# Shaping a minibinder against a Holdemania NUDIX protein

The starting design is a helical minibinder of 65 residues, set against a NUDIX domain-containing protein from Holdemania. The target sequence may cover only one domain.

Target: MEMWDCYTWDRQKLDHQHPRGVPLAQGEYHLVVEIWTVNRRGEILLTQRHPDKPYGCLWEMSGGSVLAGETSREGASRELREEVGLMCPPEDLVYIGTVVRGWSIVDLYRFDHDFDVAALTLQPEEVVAARSVTREEFLTLASQKQIVPHVSLEFQLYEKKILSRNSQ

Starting design: MLTFEEQFDEYFEAYKEFEGNENATEDDFHAFLYLGSQADFMEFMEFTADKLDFDFYDFDERLFY

Here is the predicted structure of the unmutated complex.
Amino acid sequence: MEMWDCYTWDRQKLDHQHPRGVPLAQGEYHLVVEIWTVNRRGEILLTQRHPDKPYGCLWEMSGGSVLAGETSREGASRELREEVGLMCPPEDLVYIGTVVRGWSIVDLYRFDHDFDVAALTLQPEEVVAARSVTREEFLTLASQKQIVPHVSLEFQLYEKKILSRNSQ
Amino acid sequence: MLTFEEQFDEYFEAYKEFEGNENATEDDFHAFLYLGSQADFMEFMEFTADKLDFDFYDFDERLFY
Repeated sequence: MEMWDCYTWDRQKLDHQHPRGVPLAQGEYHLVVEIWTVNRRGEILLTQRHPDKPYGCLWEMSGGSVLAGETSREGASRELREEVGLMCPPEDLVYIGTVVRGWSIVDLYRFDHDFDVAALTLQPEEVVAARSVTREEFLTLASQKQIVPHVSLEFQLYEKKILSRNSQ
Repeated sequence: MLTFEEQFDEYFEAYKEFEGNENATEDDFHAFLYLGSQADFMEFMEFTADKLDFDFYDFDERLFY
């Protein structure tokens, strides 16, 4: 059973943990991480959601819930390994920002990594495909409603930080 | 119980009524879903409770798992 550490809206850790699948108490939050993996050419790693998930078959970045006892960066590293088979030391993540929404405190990261899509190990219950896209390809997919809507919004808000690896 | 995706048009129409804004766009609704507080979600779920049976907590949890 997955357990989550509980937090206040301003990220003060509470003295109890919460099992996945049970509604969090009002005023309580868990940590979520989202990771934008970008190669040296400025291409973004996207993954396609399994059809049984909300927004099934749409494209997104990597991410998931932080488990009890993990730091945010440790959770992000674990999610990258589990979903796409990438090994990311937690210290290699570049922090982009935090969004508090619903019952989640969401930390946003960039991982500067020259991934090879053909070499990824995808988690078949979660991810049915992966692809590398340029900024223009991302925007085209978004205009065609093929990107998870909140991922499209997040890109609009944070694209300067997401794509800063090769902007020099 | 129908999923959020199966009821999207109904949720979006309810969102416009909830906000009192017939000119709200789908982008406005997705921004509400992305940035909404627990209180906003609970009020919206209560506003829609007699029409729609979607649990935003379950949806939010599954979105990030």

The binder's first helix touches the target's Pro54 and Tyr55, and its second lies against the target helix bearing Pro149 to Glu154. Its third and fourth helices flank the target's Trp103, and its tail reaches the target's Arg101 and His150. Every structure and binding outcome here is computed, not measured.

Each candidate makes one change to the parent, the best design so far.

## 1. E5F

What follows from E5F, in the binder's first helix?

The candidate is expected to bind about as well as the parent, which stays. Glu5 packs on the target's Pro54 and hydrogen-bonds to its Tyr55 backbone, whereas Phe5 finds no lasting contact. Those interactions seem dispensable, though a new salt bridge from binder Asp60 to target Arg101 may compensate.

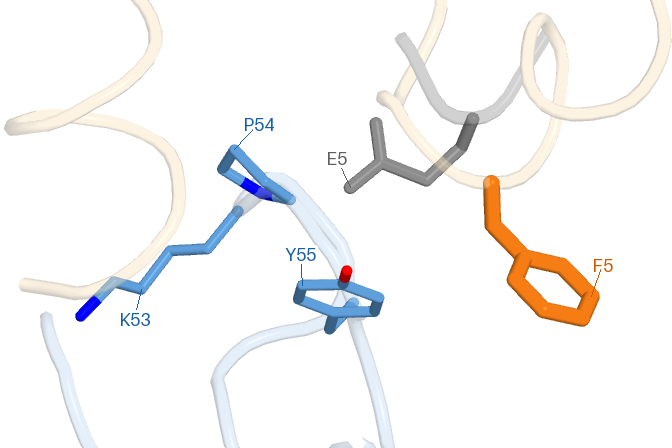
E5F beside the target's Lys53, Pro54 and Tyr55, with the old side chain gray, the new one orange and target residues blue. Here and below, any dashes link polar atoms that lie close in one sampled model; the discussion ignores those that don't recur across predictions.

## 2. F41M

How does F41M, in the third helix, fare?

Expected affinity is essentially unchanged, so the parent is kept. Phe41 rests on the target's Gly102 and Trp103. Met41 keeps only Trp103, which binder Met45 also packs against as the pose shifts. A ring appears unnecessary here.

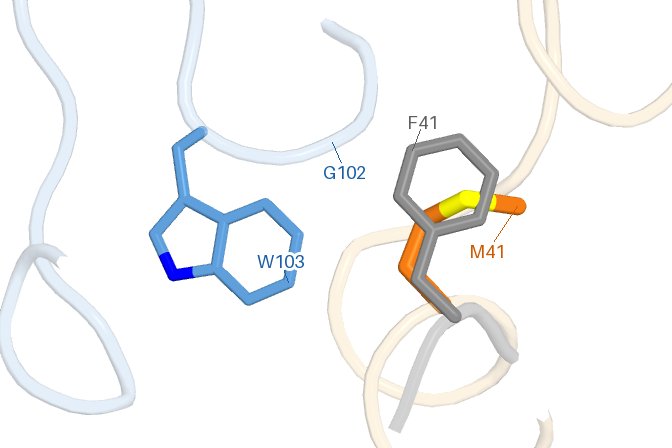
F41M with the target's Gly102 and Trp103.

## 3. Y34E

What does Y34E do in the second helix?

This candidate is expected to be a far weaker binder and is dropped. Tyr34 packs on the target's Val99, Arg101, His150 and Leu153 and hydrogen-bonds to its Glu154. With glutamate, no reliable pose emerges. The likely cause is losing a broad packing surface while bringing a negative charge near target Glu154.

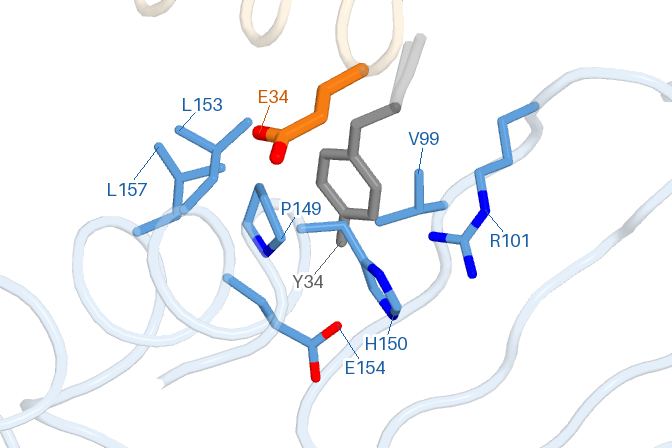
Y34E laid onto the parent's pose, among target residues including Val99, His150, Leu153 and Glu154.

## 4. M45Q

And M45Q, in the third helix?

The modelled interface improves greatly, and this candidate becomes the parent. Met45 only grazes the target's Trp103, while Gln45 packs against it. The pose shifts, adding a hydrogen bond from the binder's Leu33 backbone to target Arg101 and losing others, including that of binder Gly36 to target Gly102. Glutamine may suit a partly exposed site, but the gain could owe as much to the repositioning.

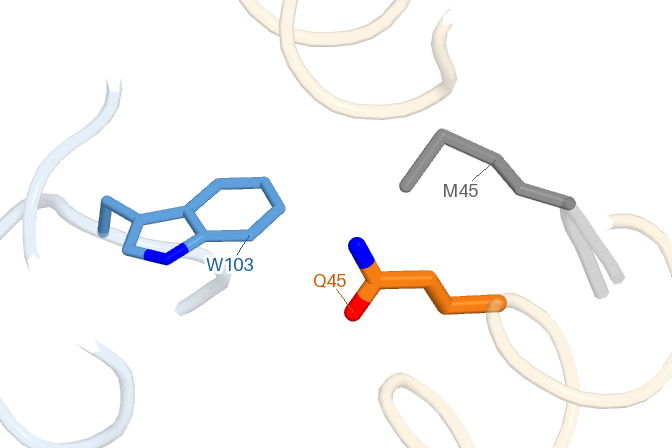
M45Q beside the target's Trp103.

## 5. D27S

Does D27S, in the second helix, matter?

The modelled interface holds level, and the parent remains. Asp27 forms a salt bridge with the target's Lys145, which the short, neutral serine does not replace. The pair probably adds little, as is common for charges exposed to water.

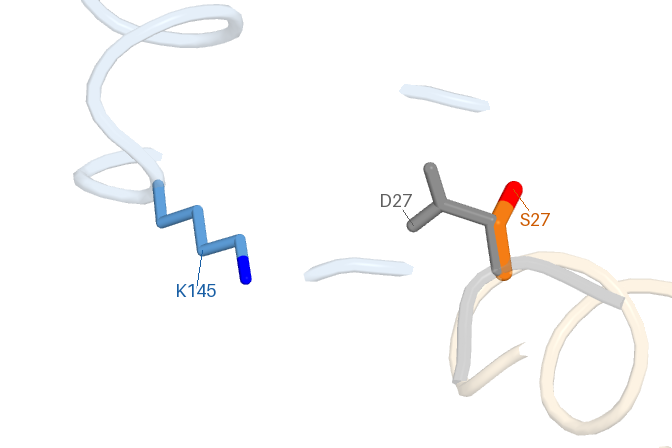
D27S near the target's Lys145.

## 6. Y57F

What comes of Y57F, in the fourth helix?

Little change in affinity is expected, and the parent stays. Tyr57 packs on the target's Pro23, Leu24 and Trp103 and hydrogen-bonds to the Leu24 backbone. Phe57 lacks that bond but packs on target Val22, Pro23 and Trp103, suggesting that the hydroxyl is optional.

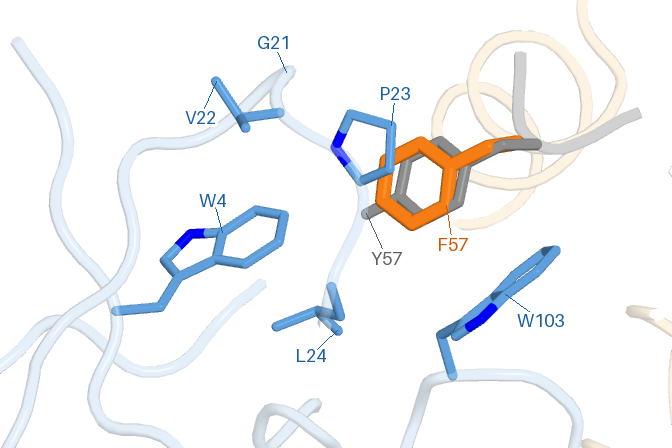
Y57F among target residues including Val22, Pro23, Leu24 and Trp103.

## 7. L33M

How does the second helix take L33M?

The candidate is expected to be a comparable binder and is not adopted. Both leucine and methionine hydrogen-bond to the target's Arg101 through their backbone, so this exchange of side chains leaves the contact intact.

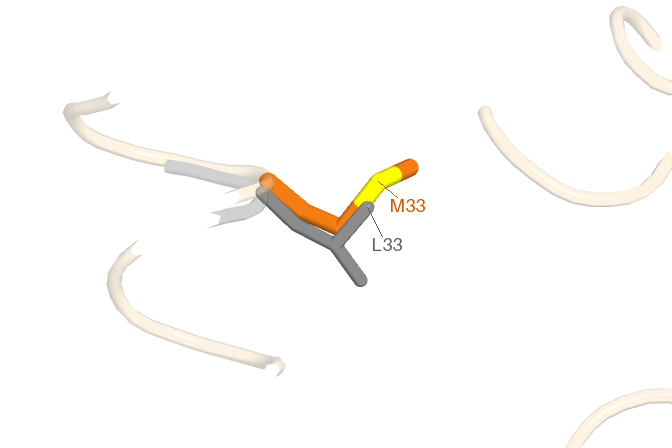
L33M, with no target residue close enough to be drawn.

## 8. Y57L

What happens with Y57L?

This change is expected to reduce affinity and is set aside. Leu57 still touches the target's Pro23 and Trp103 but loses both the packing and the hydrogen bond at its Leu24. Phenylalanine loses those too without penalty, so the missing aromatic ring is the likelier cause: leucine offers less flat surface to proline and tryptophan.

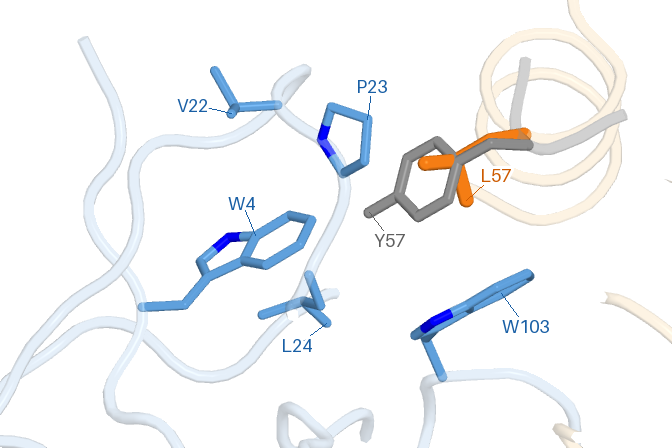
Y57L among target residues including Pro23, Leu24 and Trp103.

## 9. D27E

What is the effect of D27E?

Expected affinity stays about level, leaving the parent in place. The longer glutamate keeps the charge but not the salt bridge to the target's Lys145. As with serine, the loss appears to cost little.

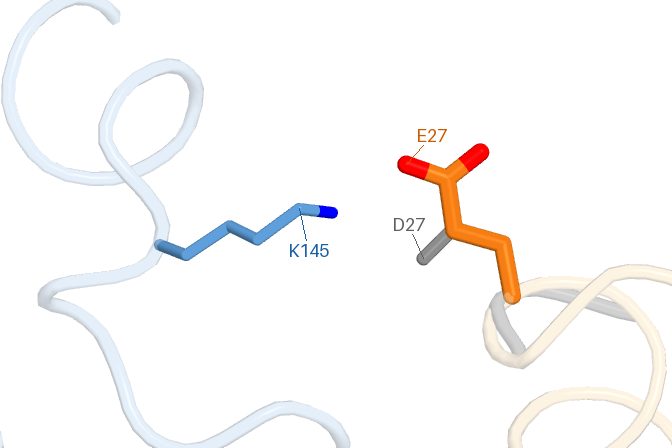
D27E near the target's Lys145.

## 10. F41Q

Where does F41Q leave the design?

The modelled interface neither improves nor deteriorates appreciably, so the parent is retained. Like methionine, Gln41 gives up the target's Gly102 and keeps its Trp103. The position seems to accept polar and nonpolar side chains that reach the tryptophan.

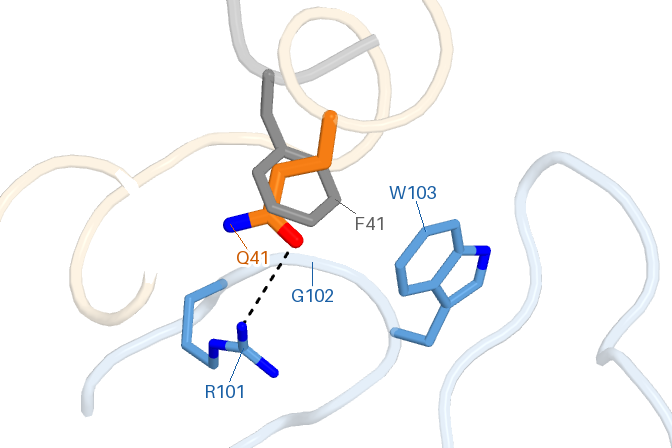
F41Q with the target's Arg101, Gly102 and Trp103.

## 11. F64Y

What does F64Y, in the binder's tail, bring?

It is expected to enhance affinity, and the candidate becomes the parent. Phe64 packs on the target's Arg101 and His150. Tyr64 keeps Arg101 and trades His150 for the target's strand residues Val32 and Val106. The added hydroxyl makes no evident hydrogen bond, so the benefit may lie in reseating the ring. Binder Gly36 and Gln38 also gain hydrogen bonds to the target's backbone.

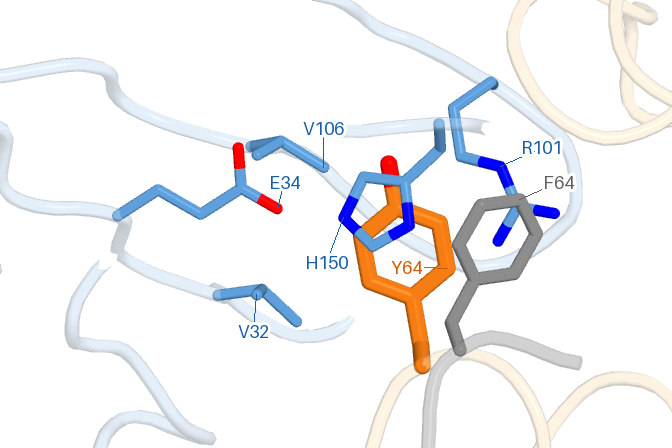
F64Y among the target's Val32, Glu34, Arg101, Val106 and His150.

## 12. M42I

How does M42I, in the third helix, compare?

The candidate is expected to bind much like the parent, which is kept. Methionine and the branched isoleucine both pack on the target's Gln26, so either nonpolar shape seems adequate.

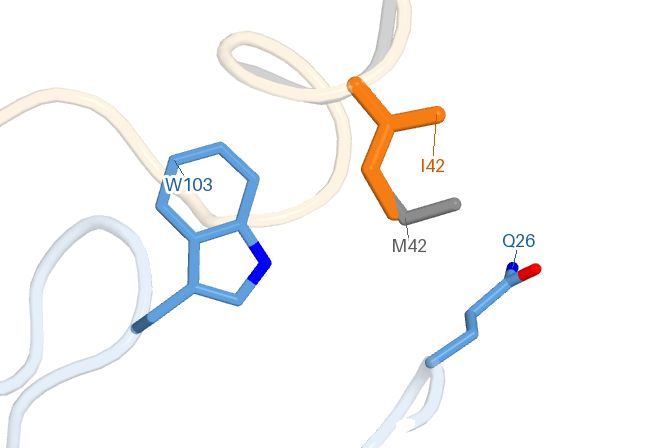
M42I with the target's Gln26 and Trp103.

## 13. G36L

What about G36L, in the loop between the second and third helices?

The modelled interface deteriorates, and the change is discarded. Leu36 preserves glycine's backbone hydrogen bond to the target's Gly102. Nearby, however, binder Tyr34 loses target Glu154, and binder Gln38 stops packing on target Gly102. Glycine may allow a turn that leucine strains, unsettling these neighbours.

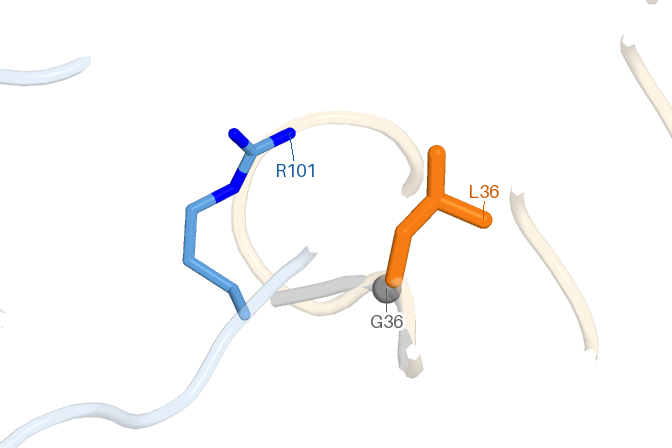
G36L near the target's Arg101.

## 14. R62N

What results from R62N, in the fourth helix?

This candidate is expected to be a stronger binder and takes over as parent. Arg62 only brushes the target's Arg49 and Pro54, and Asn62 is just as loosely placed by its Arg20 and Pro54. However, the backbones of binder Leu63 and Tyr64 gain hydrogen bonds to target Arg49. Removing a positive charge near that arginine plausibly lets the tail settle.

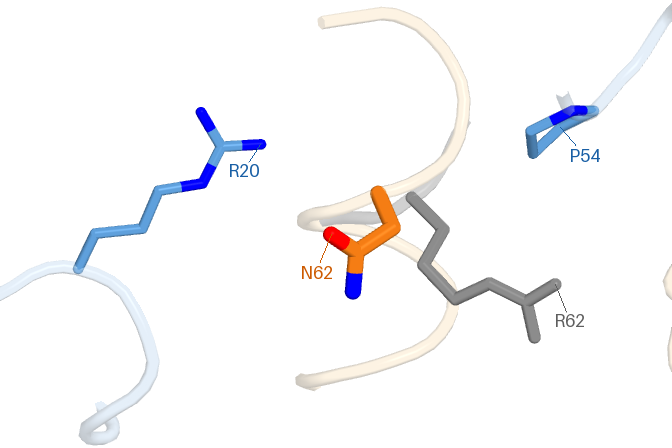
R62N near the target's Arg20 and Pro54.

## 15. H30L

How does H30L, in the second helix, turn out?

The change is expected to reduce affinity sharply and is rejected. His30 hydrogen-bonds to the target's Tyr55 and packs on both Tyr55 and Pro149. Leu30 barely reaches target Pro149 and Leu153, and the pose shifts, separating binder Phe41 from target Trp103. Histidine's polar ring probably helps hold the binder in register.

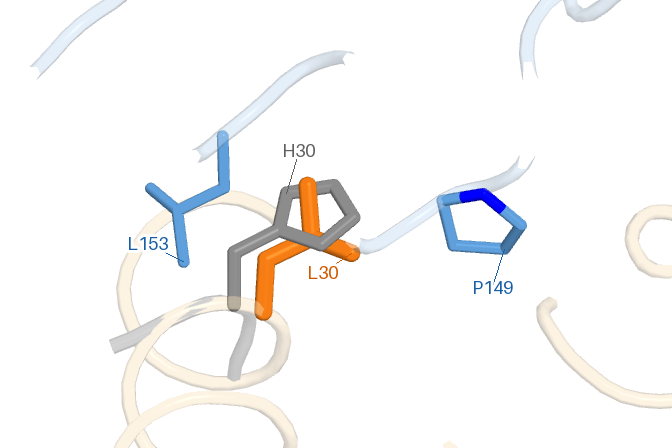
H30L near the target's Pro149 and Leu153, with the old binder laid onto the new pose.

## 16. Y34F

What does Y34F do?

The modelled interface is about as good as before, and the parent stands. Phe34 loses tyrosine's hydrogen bonds to the target's Glu154 and Arg101, but keeps packing on its His150, Leu153 and Glu154 and adds Val99. Taken with the glutamate result, this suggests that the ring matters more than the hydroxyl.

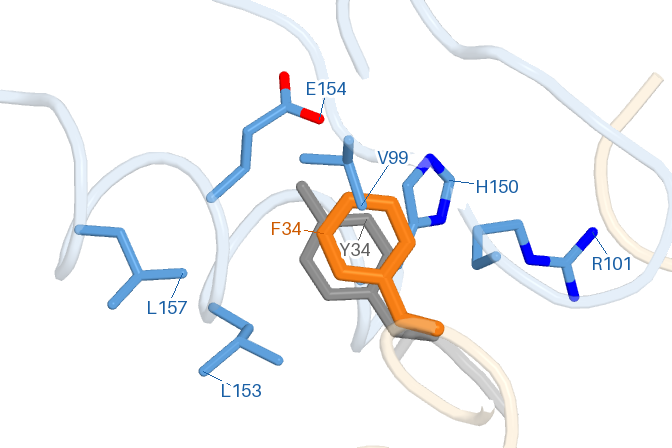
Y34F among target residues including Val99, His150, Leu153 and Glu154.

## What this target wants

The best design carries M45Q, F64Y and R62N. It has a confidently modelled interface and is expected to be a far stronger binder than the start.

Final design: MLTFEEQFDEYFEAYKEFEGNENATEDDFHAFLYLGSQADFMEFQEFTADKLDFDFYDFDENLYY

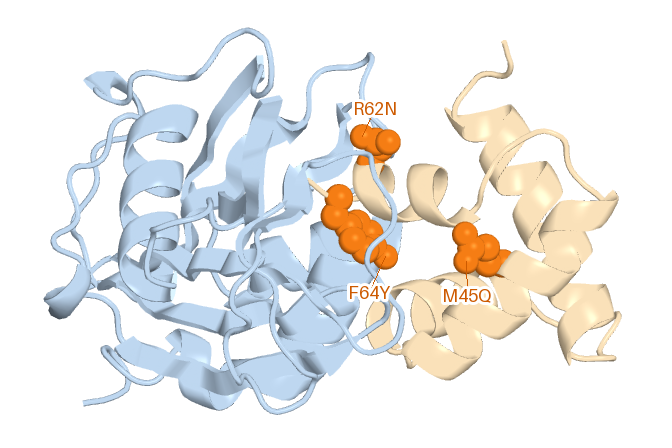
The final complex, with the target pale blue, the binder pale orange and the side chains that differ from the start as orange spheres.

The predictions favor aromatic rings at binder position 34, against the target's His150 and Leu153, and at 57, against its Pro23 and Trp103. They also favor histidine at 30, beside target Tyr55, and glycine at 36. Binder Gln38, never varied, bonds to the backbone of target loops.

Glutamine is preferred to methionine at 45, asparagine to arginine at 62, and tyrosine to phenylalanine at 64. The particular contacts behind these preferences are less certain: in the final model, Gln45 has no steady target contact, and Tyr64 packs on target Tyr55 and His150 while binder Tyr65 covers target Val32.

Binder positions 5, 27, 33, 41 and 42 tolerate the changes tried. The predictions argue against glutamate at 34 and against leucine at 30, 36 or 57.